Scientist: The target is a SUKH superfamily protein from Desmospora activa: MQWENGEKLDDHLIREMERYFGFRLPLDFVNVVKQYDGGRPVQYFFDYDRRKRVMFGELLSFNPNKKFNAVSAYGSLYEDEDIELPKELVPFALDPAGNLYCFDYSQDNIRPSVVFVDHEGSEDVDYICDTFTDLVNKLYLDR

The starting nanobody is: QVQLVESGGGLVQPGRSLRLSCAASGYSLSDAFVAWYRQAPGKQRELVASIYTTGSTYYADSVKGRFTISRDNGKNTVYLQMNSLKPEDTAVYYCNVNLKGYWGQGTQVTVSS

A model of the two together, with the target as the first chain:
Amino acid sequence: MQWENGEKLDDHLIREMERYFGFRLPLDFVNVVKQYDGGRPVQYFFDYDRRKRVMFGELLSFNPNKKFNAVSAYGSLYEDEDIELPKELVPFALDPAGNLYCFDYSQDNIRPSVVFVDHEGSEDVDYICDTFTDLVNKLYLDR
Amino acid sequence: QVQLVESGGGLVQPGRSLRLSCAASGYSLSDAFVAWYRQAPGKQRELVASIYTTGSTYYADSVKGRFTISRDNGKNTVYLQMNSLKPEDTAVYYCNVNLKGYWGQGTQVTVSS
Repeated sequence: MQWENGEKLDDHLIREMERYFGFRLPLDFVNVVKQYDGGRPVQYFFDYDRRKRVMFGELLSFNPNKKFNAVSAYGSLYEDEDIELPKELVPFALDPAGNLYCFDYSQDNIRPSVVFVDHEGSEDVDYICDTFTDLVNKLYLDR
Repeated sequence: QVQLVESGGGLVQPGRSLRLSCAASGYSLSDAFVAWYRQAPGKQRELVASIYTTGSTYYADSVKGRFTISRDNGKNTVYLQMNSLKPEDTAVYYCNVNLKGYWGQGTQVTVSS
């Protein structure tokens, strides 16, 4: 996959984010973020389950020094104290509406799945696939 | 304290243009994710356009080629330029910043003969 935009990110800043969330990020994801933090894939449509032409958008930044990053997006998931989402979600990307793609550690705190969370107050967590690489392999160009 | 003010709406004839503004105070829009939504009576709120922190943009198919989202960091404002307006563009328009749960009063756009 070719990535555009984004910045190189040092390992120690990625480890700081892992300490904040309490989970290790998947190696395939870390390898992309080290080169393309906050970047976007050149192919960004995919299908899953019954949905077609779903948009990826962009990676969230994993730089703790950015004002808007994965930590602030995590905070937005729980801004309403009545929302009952698993606490084991680590947001890593957003779509054009600001909905979140997350690593879901709730079933396995070492090997997370990839899920989708609607930011408009829905408590739905939609399973997408097993790994970040699986998601990237689903991406295609708009025709 | 963060305040967002949408403005620039009005009553216009089909084919005309309007420019909406989302102005912030107490918060910088220069590195923000900003999305414009609209809601017509009896319909759900729908995404119209977004501008990412990187400056990349997204447009809904219904407005692609007619609407342009932009950011002026000097004025701490995000704009939605709406050209070739149609009756189906009639709605209240809202901006949302950095996934905040805040929805302002919006600005009414009415496209009518």

Colleague: Every structure and outcome here is a computed prediction, unconfirmed by experiment.

Scientist: With residues numbered sequentially along each chain, what would you anticipate from F33Y and L99I in the binder?

Colleague: A predicted decline. The binder's Phe33, in CDR1, rests against target Leu94, Pro96, Ala97 and Gly98, while Leu99, in CDR3, meets target Phe68, Gly98 and Leu100. The variant has no reliable pose. An added hydroxyl or altered branching may fit these nonpolar surfaces poorly. The start remains the running best.

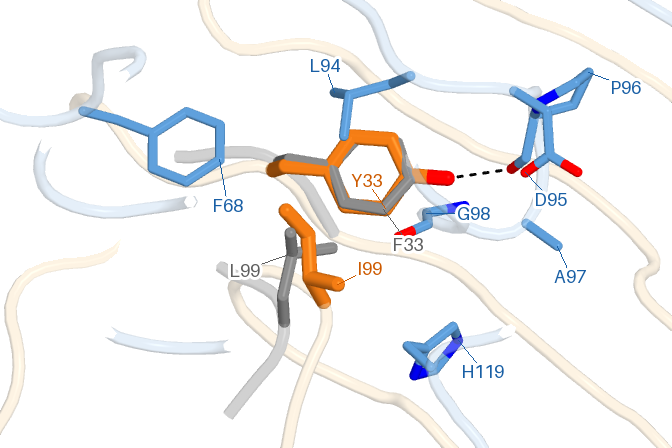
F33Y and L99I near target Phe68, Leu94 and Pro96, with old side chains gray, new ones orange and target residues blue. These views use one predicted model apiece and draw its polar contacts as dashes; the text counts only contacts that most of the models share.

Scientist: Suppose Y52F and N98P are introduced. What happens to predicted binding?

Colleague: It likely improves. In CDR2, Phe52 loses tyrosine's hydrogen bond to the target's Asp95 backbone but packs there, retaining Gly57, Glu58, Leu94 and Pro96. In CDR3, position 98 trades target Phe68 for Ala97 and Gly98, which binder Leu99 stops touching. Proline may steady the loop, though neither swap is isolated. Both carry forward.

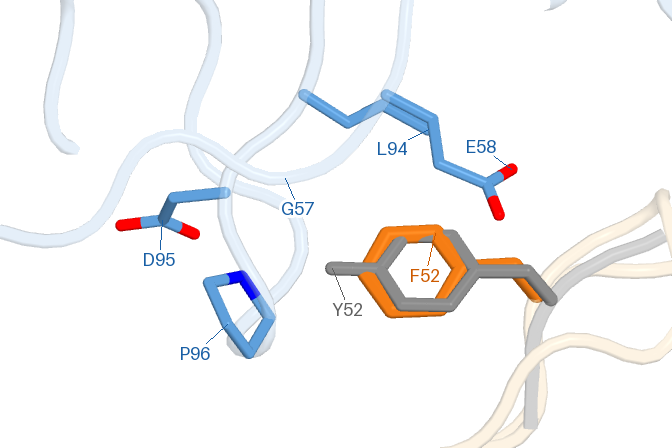
Y52F beside target Gly57, Glu58, Asp95 and Pro96.

Scientist: Is tighter or looser binding expected after F52T and L99Q?

Colleague: Far looser, by prediction, with no dependable placement. Threonine probably cannot cover the target surface under the binder's Phe52, and glutamine puts a polar amide where Leu99 now touches target Leu94. Neither is kept.

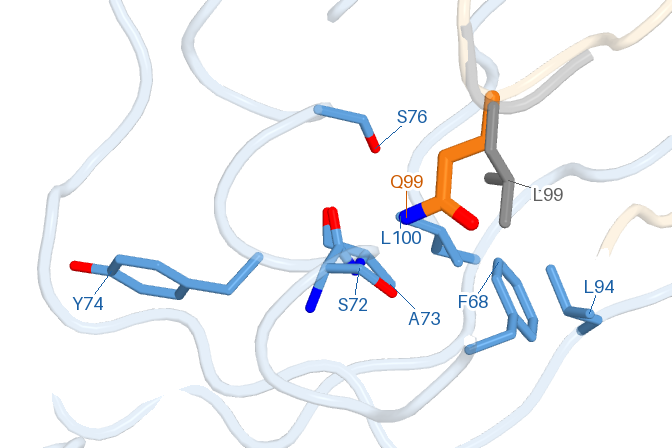
L99Q laid onto the earlier pose, near target Phe68, Leu94 and Leu100.

Scientist: What would you anticipate from S56A with L99D?

Colleague: A large predicted decline, leaving the pose uncertain. Alanine removes the CDR2 hydroxyl that bonds to target Asn5 and Glu58, while aspartate brings a charge toward the target's greasy Leu94. Either could be costly, and both are dropped.

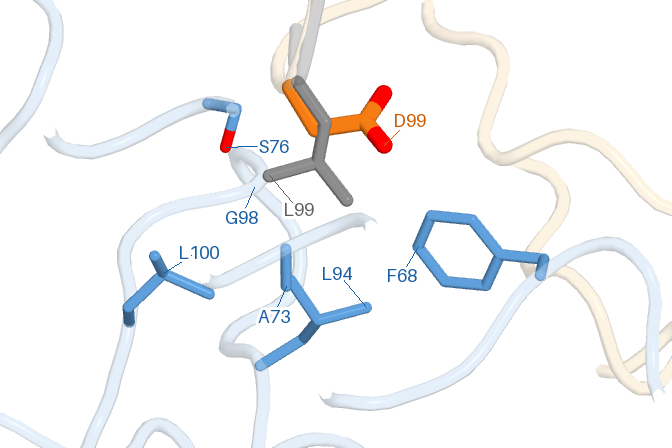
L99D overlaid on the earlier pose, near target Leu94 and Leu100.

Scientist: Suppose the binder takes K100P and G101N. What happens?

Colleague: Binding is predicted to improve. CDR3 gives up Lys100's salt bridge to target Glu79, and Pro100 instead lies against the target's helical Ser76 and Glu79. Gly101 has no steady partner, whereas Asn101 hydrogen-bonds to target Glu120, which also gains a salt bridge from framework Arg45. Binder Tyr37 and Pro98 lose their contacts with target Ala97. A stiffer loop with new polar contacts may outweigh those losses. Both swaps join the running best.

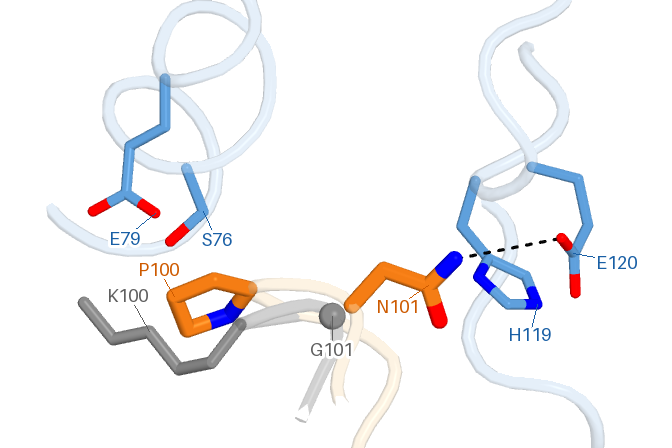
K100P and G101N beside target Ser76, Glu79, His119 and Glu120.

Scientist: Tighter or looser in the model after D31G and F33D?

Colleague: Much looser in the model, which finds no convincing complex. In CDR1, Asp31 only grazes target Lys67 and Phe68, but Phe33 covers the patch around target Pro96. Replacing that ring with a carboxylate is a plausible cause, although glycine could also loosen the loop. The running best stands.

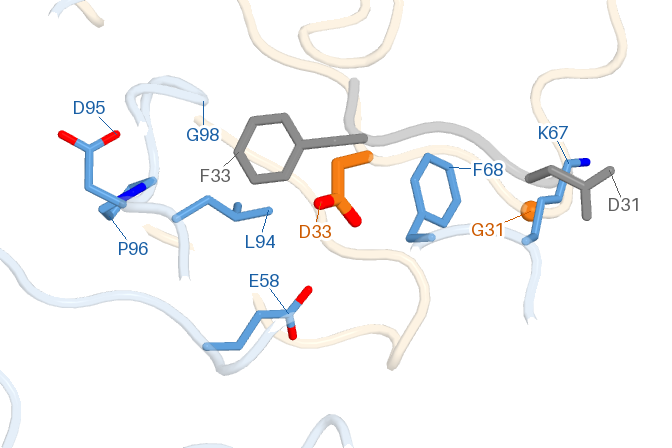
D31G and F33D near target Lys67, Phe68, Leu94 and Pro96.

Scientist: What outcome would you expect from Y58P and P98L?

Colleague: A steep predicted decline, without a trustworthy pose. CDR2's Tyr58 lies against target Met55 and Pro96, and binder Pro98 now meets target Gly98 and His119. This step removes an aromatic ring and changes backbone constraints in two places, any of which might spoil the fit. It is discarded.

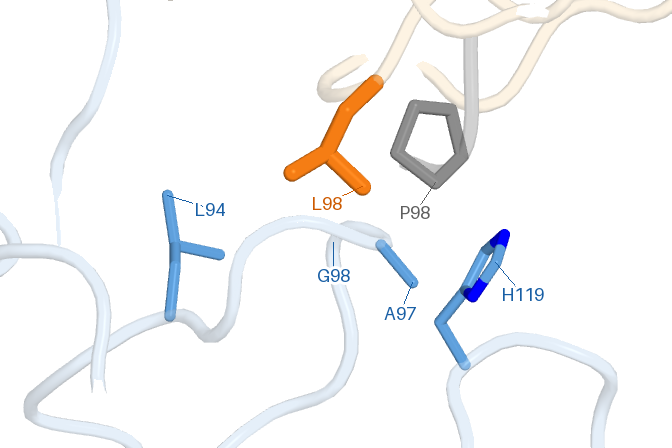
P98L beside target Ala97, Gly98 and His119.

Scientist: Suppose S50R and T53G go in. What follows?

Colleague: Predicted binding weakens greatly, so neither stays. In CDR2, Ser50 hydrogen-bonds to the target's Pro96 backbone and Thr53 touches target Phe68. The new contacts are unresolved, but arginine may be too long for serine's place, and glycine has no side chain to pack.

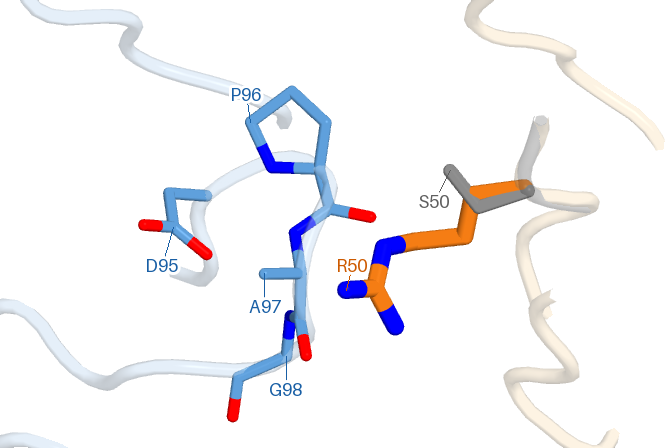
S50R laid onto the earlier pose, beside target Asp95, Pro96 and Ala97.

Scientist: Is the prediction tighter or looser for S50K and Y58H?

Colleague: Far looser, with no reliable predicted arrangement. Again a long, charged residue replaces the binder's small serine beside target Pro96, while histidine offers target Met55 a smaller, more polar ring than tyrosine. Crowding at binder position 50 would fit both steps, but remains an inference. Both swaps are dropped.

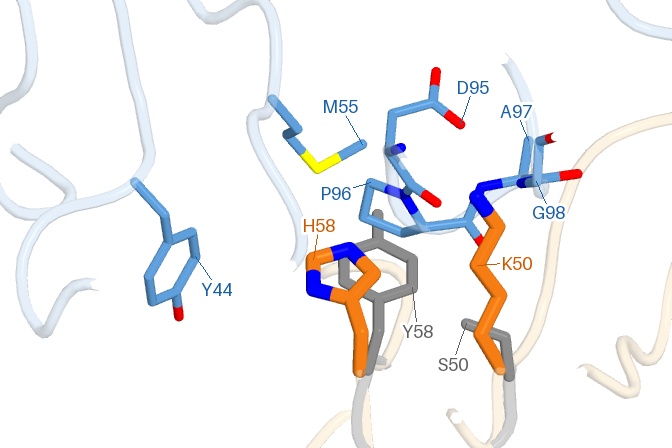
S50K and Y58H overlaid on the earlier pose, near target Met55 and Pro96.

Scientist: What would you anticipate from F52R with S56K?

Colleague: A large predicted decline. Both binder positions contact target Glu58, so positive charges might seem attractive, yet no credible pose emerges. Charge apparently cannot replace Phe52's flat packing surface and Ser56's short hydrogen bond together. The running best is unchanged.

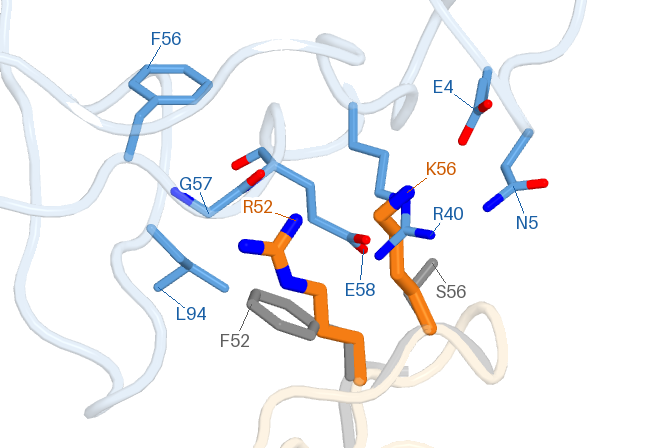
F52R and S56K laid onto the earlier pose, near target Asn5, Arg40 and Glu58.

Scientist: Suppose F52L is introduced alone. What happens?

Colleague: Binding is expected to weaken. Leucine keeps target Gly57 and Glu58 but loses Asp95 and Pro96, suggesting that a ring spans this site better. New contacts from binder Ser28, Ala32 and Tyr37 to target Lys67, Phe68 and Ala97, respectively, do not compensate. Leucine is set aside.

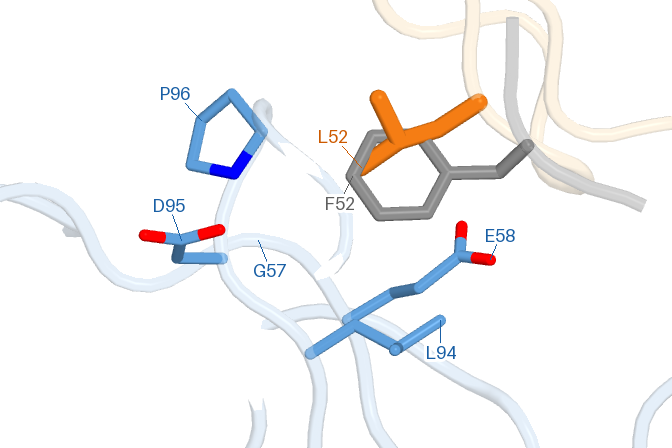
F52L beside target Gly57, Glu58, Asp95 and Pro96.

Scientist: Tighter or looser predicted binding after F52Y?

Colleague: Tighter, by prediction, and tyrosine returns to the running best. It keeps target Gly57 and Glu58 and trades Asp95 and Pro96 for Leu94. Binder Asn101 gains target His119, while binder Asp61 loses a salt bridge to target Arg53. Tyrosine's original hydrogen bond does not return, so the contacts leave the gain unexplained. The result hints that N98P drives the earlier improvement, though CDR3 has since changed.

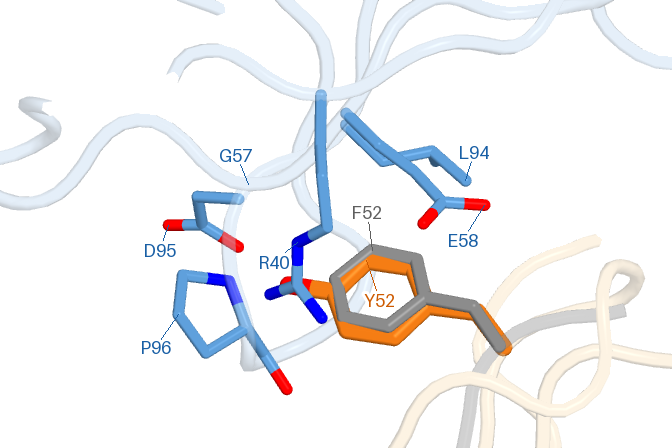
F52Y beside target Gly57, Glu58 and Leu94.

Scientist: What outcome would you expect from Y52M and T54H?

Colleague: A sharp predicted decline. The binder's Met52 retains target Gly57 and Glu58 but loses Leu94. Nearby in CDR2, His54 abandons threonine's hydrogen bond and packing with target Glu58, reaching Asn5 and the Gly38 backbone instead. Losing the ring, the Glu58 bond or both may explain it. Neither swap is kept.

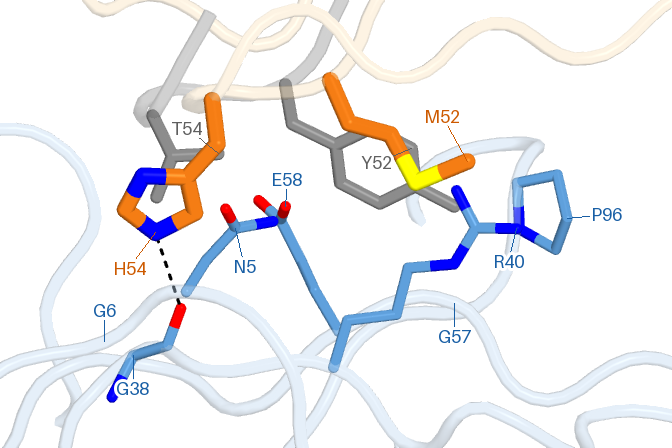
Y52M and T54H near target Asn5, Gly38, Gly57 and Glu58.

Scientist: Suppose the swaps are T53N and L99F. What follows?

Colleague: Predicted binding weakens. The binder's Asn53 only brushes target Phe68, where threonine sits snugly. Phe99 keeps leucine's current target partners, Ser76 and Leu100, and adds Leu94, but binder Asn101 loses target His119. The added bulk may shift CDR3, or the loss at Phe68 may dominate. The running best holds.

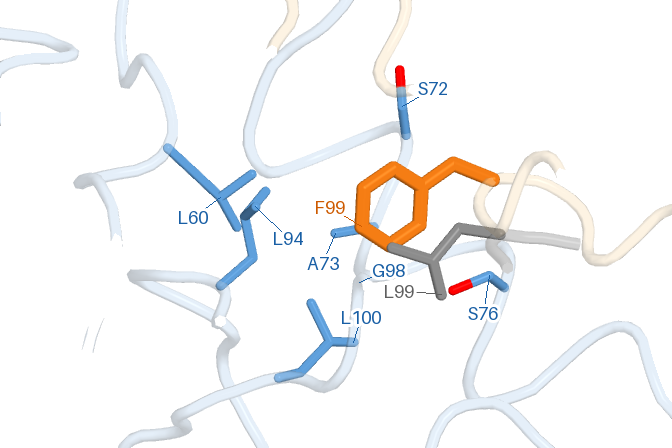
L99F among target Ser76, Leu94 and Leu100.

Scientist: Tighter or looser in the model after Y52F and L99H?

Colleague: Far looser in the model. Binder Phe52 trades target Leu94 for Asp95 and Pro96. His99 adds packing with target Phe68, Ala73 and His119, plus hydrogen bonds to Ser76 and the Gly98 backbone. Those gains do not explain a decline. Burying a polar ring may cost more than its bonds repay, and Y52F also undoes a favorable swap. Both are discarded.

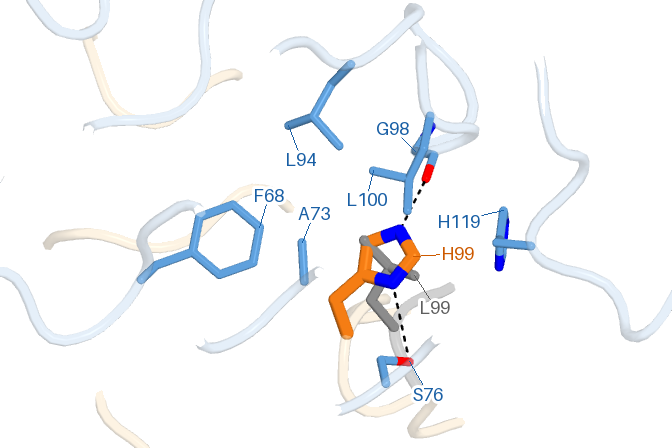
L99H among target Phe68, Ser76, Gly98 and His119.

Scientist: What would you anticipate from Y58I alone?

Colleague: A large predicted decline, with no settled pose, so Tyr58 stays. This step isolates the binder position. Isoleucine is hydrophobic too, which suggests that target Met55 and Pro96 favor tyrosine's reach and flat face over nonpolar character alone.

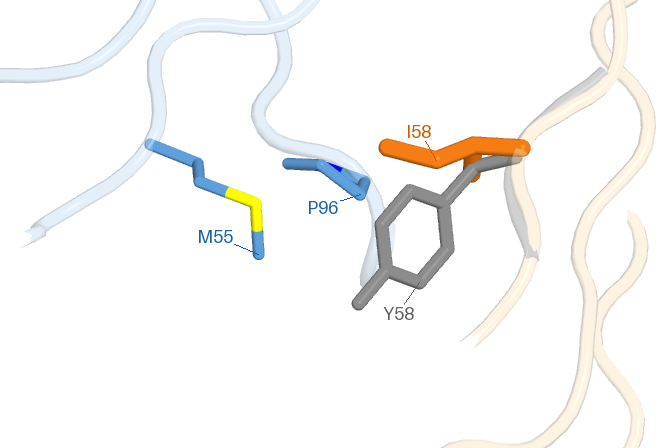
Y58I overlaid on the earlier pose, beside target Met55 and Pro96.

Scientist: Suppose F33H and Y58R are introduced. What happens?

Colleague: Binding is predicted to weaken greatly. Binder His33 touches target Pro96 and bonds to its backbone, but loses Leu94, Ala97 and Gly98. Binder Arg58 leaves target Met55 and bonds to the Phe56 and Gly57 backbones, close to the target's positive Arg40. Lost nonpolar packing and charge repulsion probably outweigh the new bonds. Neither swap carries forward.

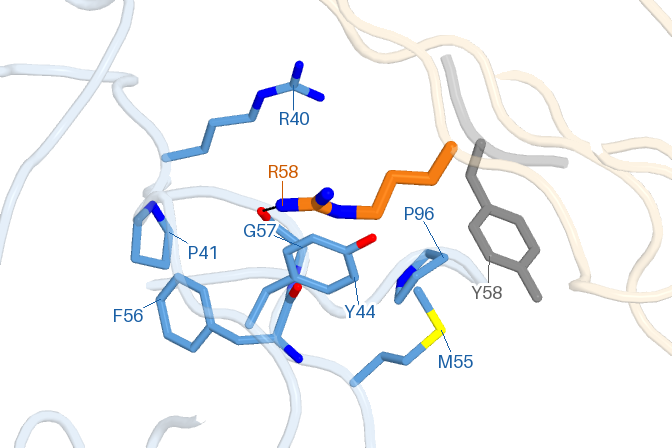
Y58R near target Arg40, Met55, Phe56, Gly57 and Pro96.

Scientist: Which design is best overall?

Colleague: The one carrying N98P, K100P and G101N, with Tyr52 restored. It is predicted to be far better than the start, and its interface is modelled with confidence.

Its sequence is: QVQLVESGGGLVQPGRSLRLSCAASGYSLSDAFVAWYRQAPGKQRELVASIYTTGSTYYADSVKGRFTISRDNGKNTVYLQMNSLKPEDTAVYYCNVPLPNYWGQGTQVTVSS

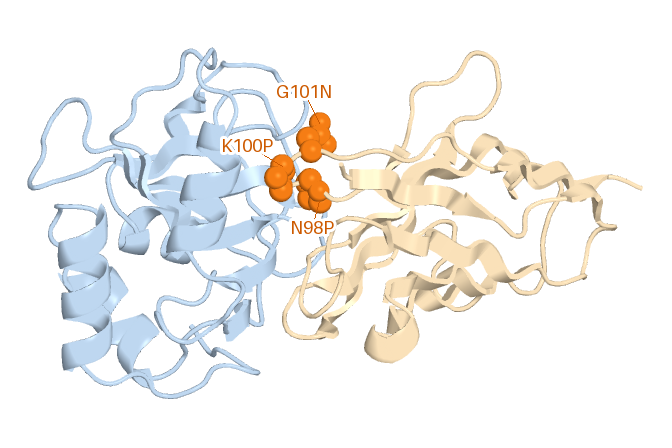
The whole final complex, with the target pale blue, the binder pale orange and the N98P, K100P and G101N side chains as orange spheres.

Scientist: What does this target want from a binder?

Colleague: The predictions favor aromatic rings on its largely nonpolar patch: binder Phe33 over target Leu94 and Pro96 to Gly98, Tyr58 against target Met55 and Pro96, and Tyr52 across target Gly57, Glu58 and Leu94. Single swaps give the clearest evidence, with tyrosine ahead of phenylalanine and then leucine at 52, and far ahead of isoleucine at 58.

Around those rings, the favored design keeps small hydroxyl-bearing residues: Ser50 bonding to the target's Pro96 backbone, Thr54 and Ser56 bonding to target Glu58, and Thr53 touching target Phe68. In CDR3, it has prolines flanking Leu99, followed by Asn101, together meeting target Ser76, Glu79, Gly98, Leu100 and His119. Framework Arg45 pairs with target Glu120.

The predictions disfavor variants with long, positive side chains at binder positions 50, 52, 56 or 58, or polar replacements at 33 and 99, although those lessons come from paired swaps. Extra hydrogen bonds alone are a poor guide: the predictions favor keeping the aromatic core while reshaping CDR3 beside it.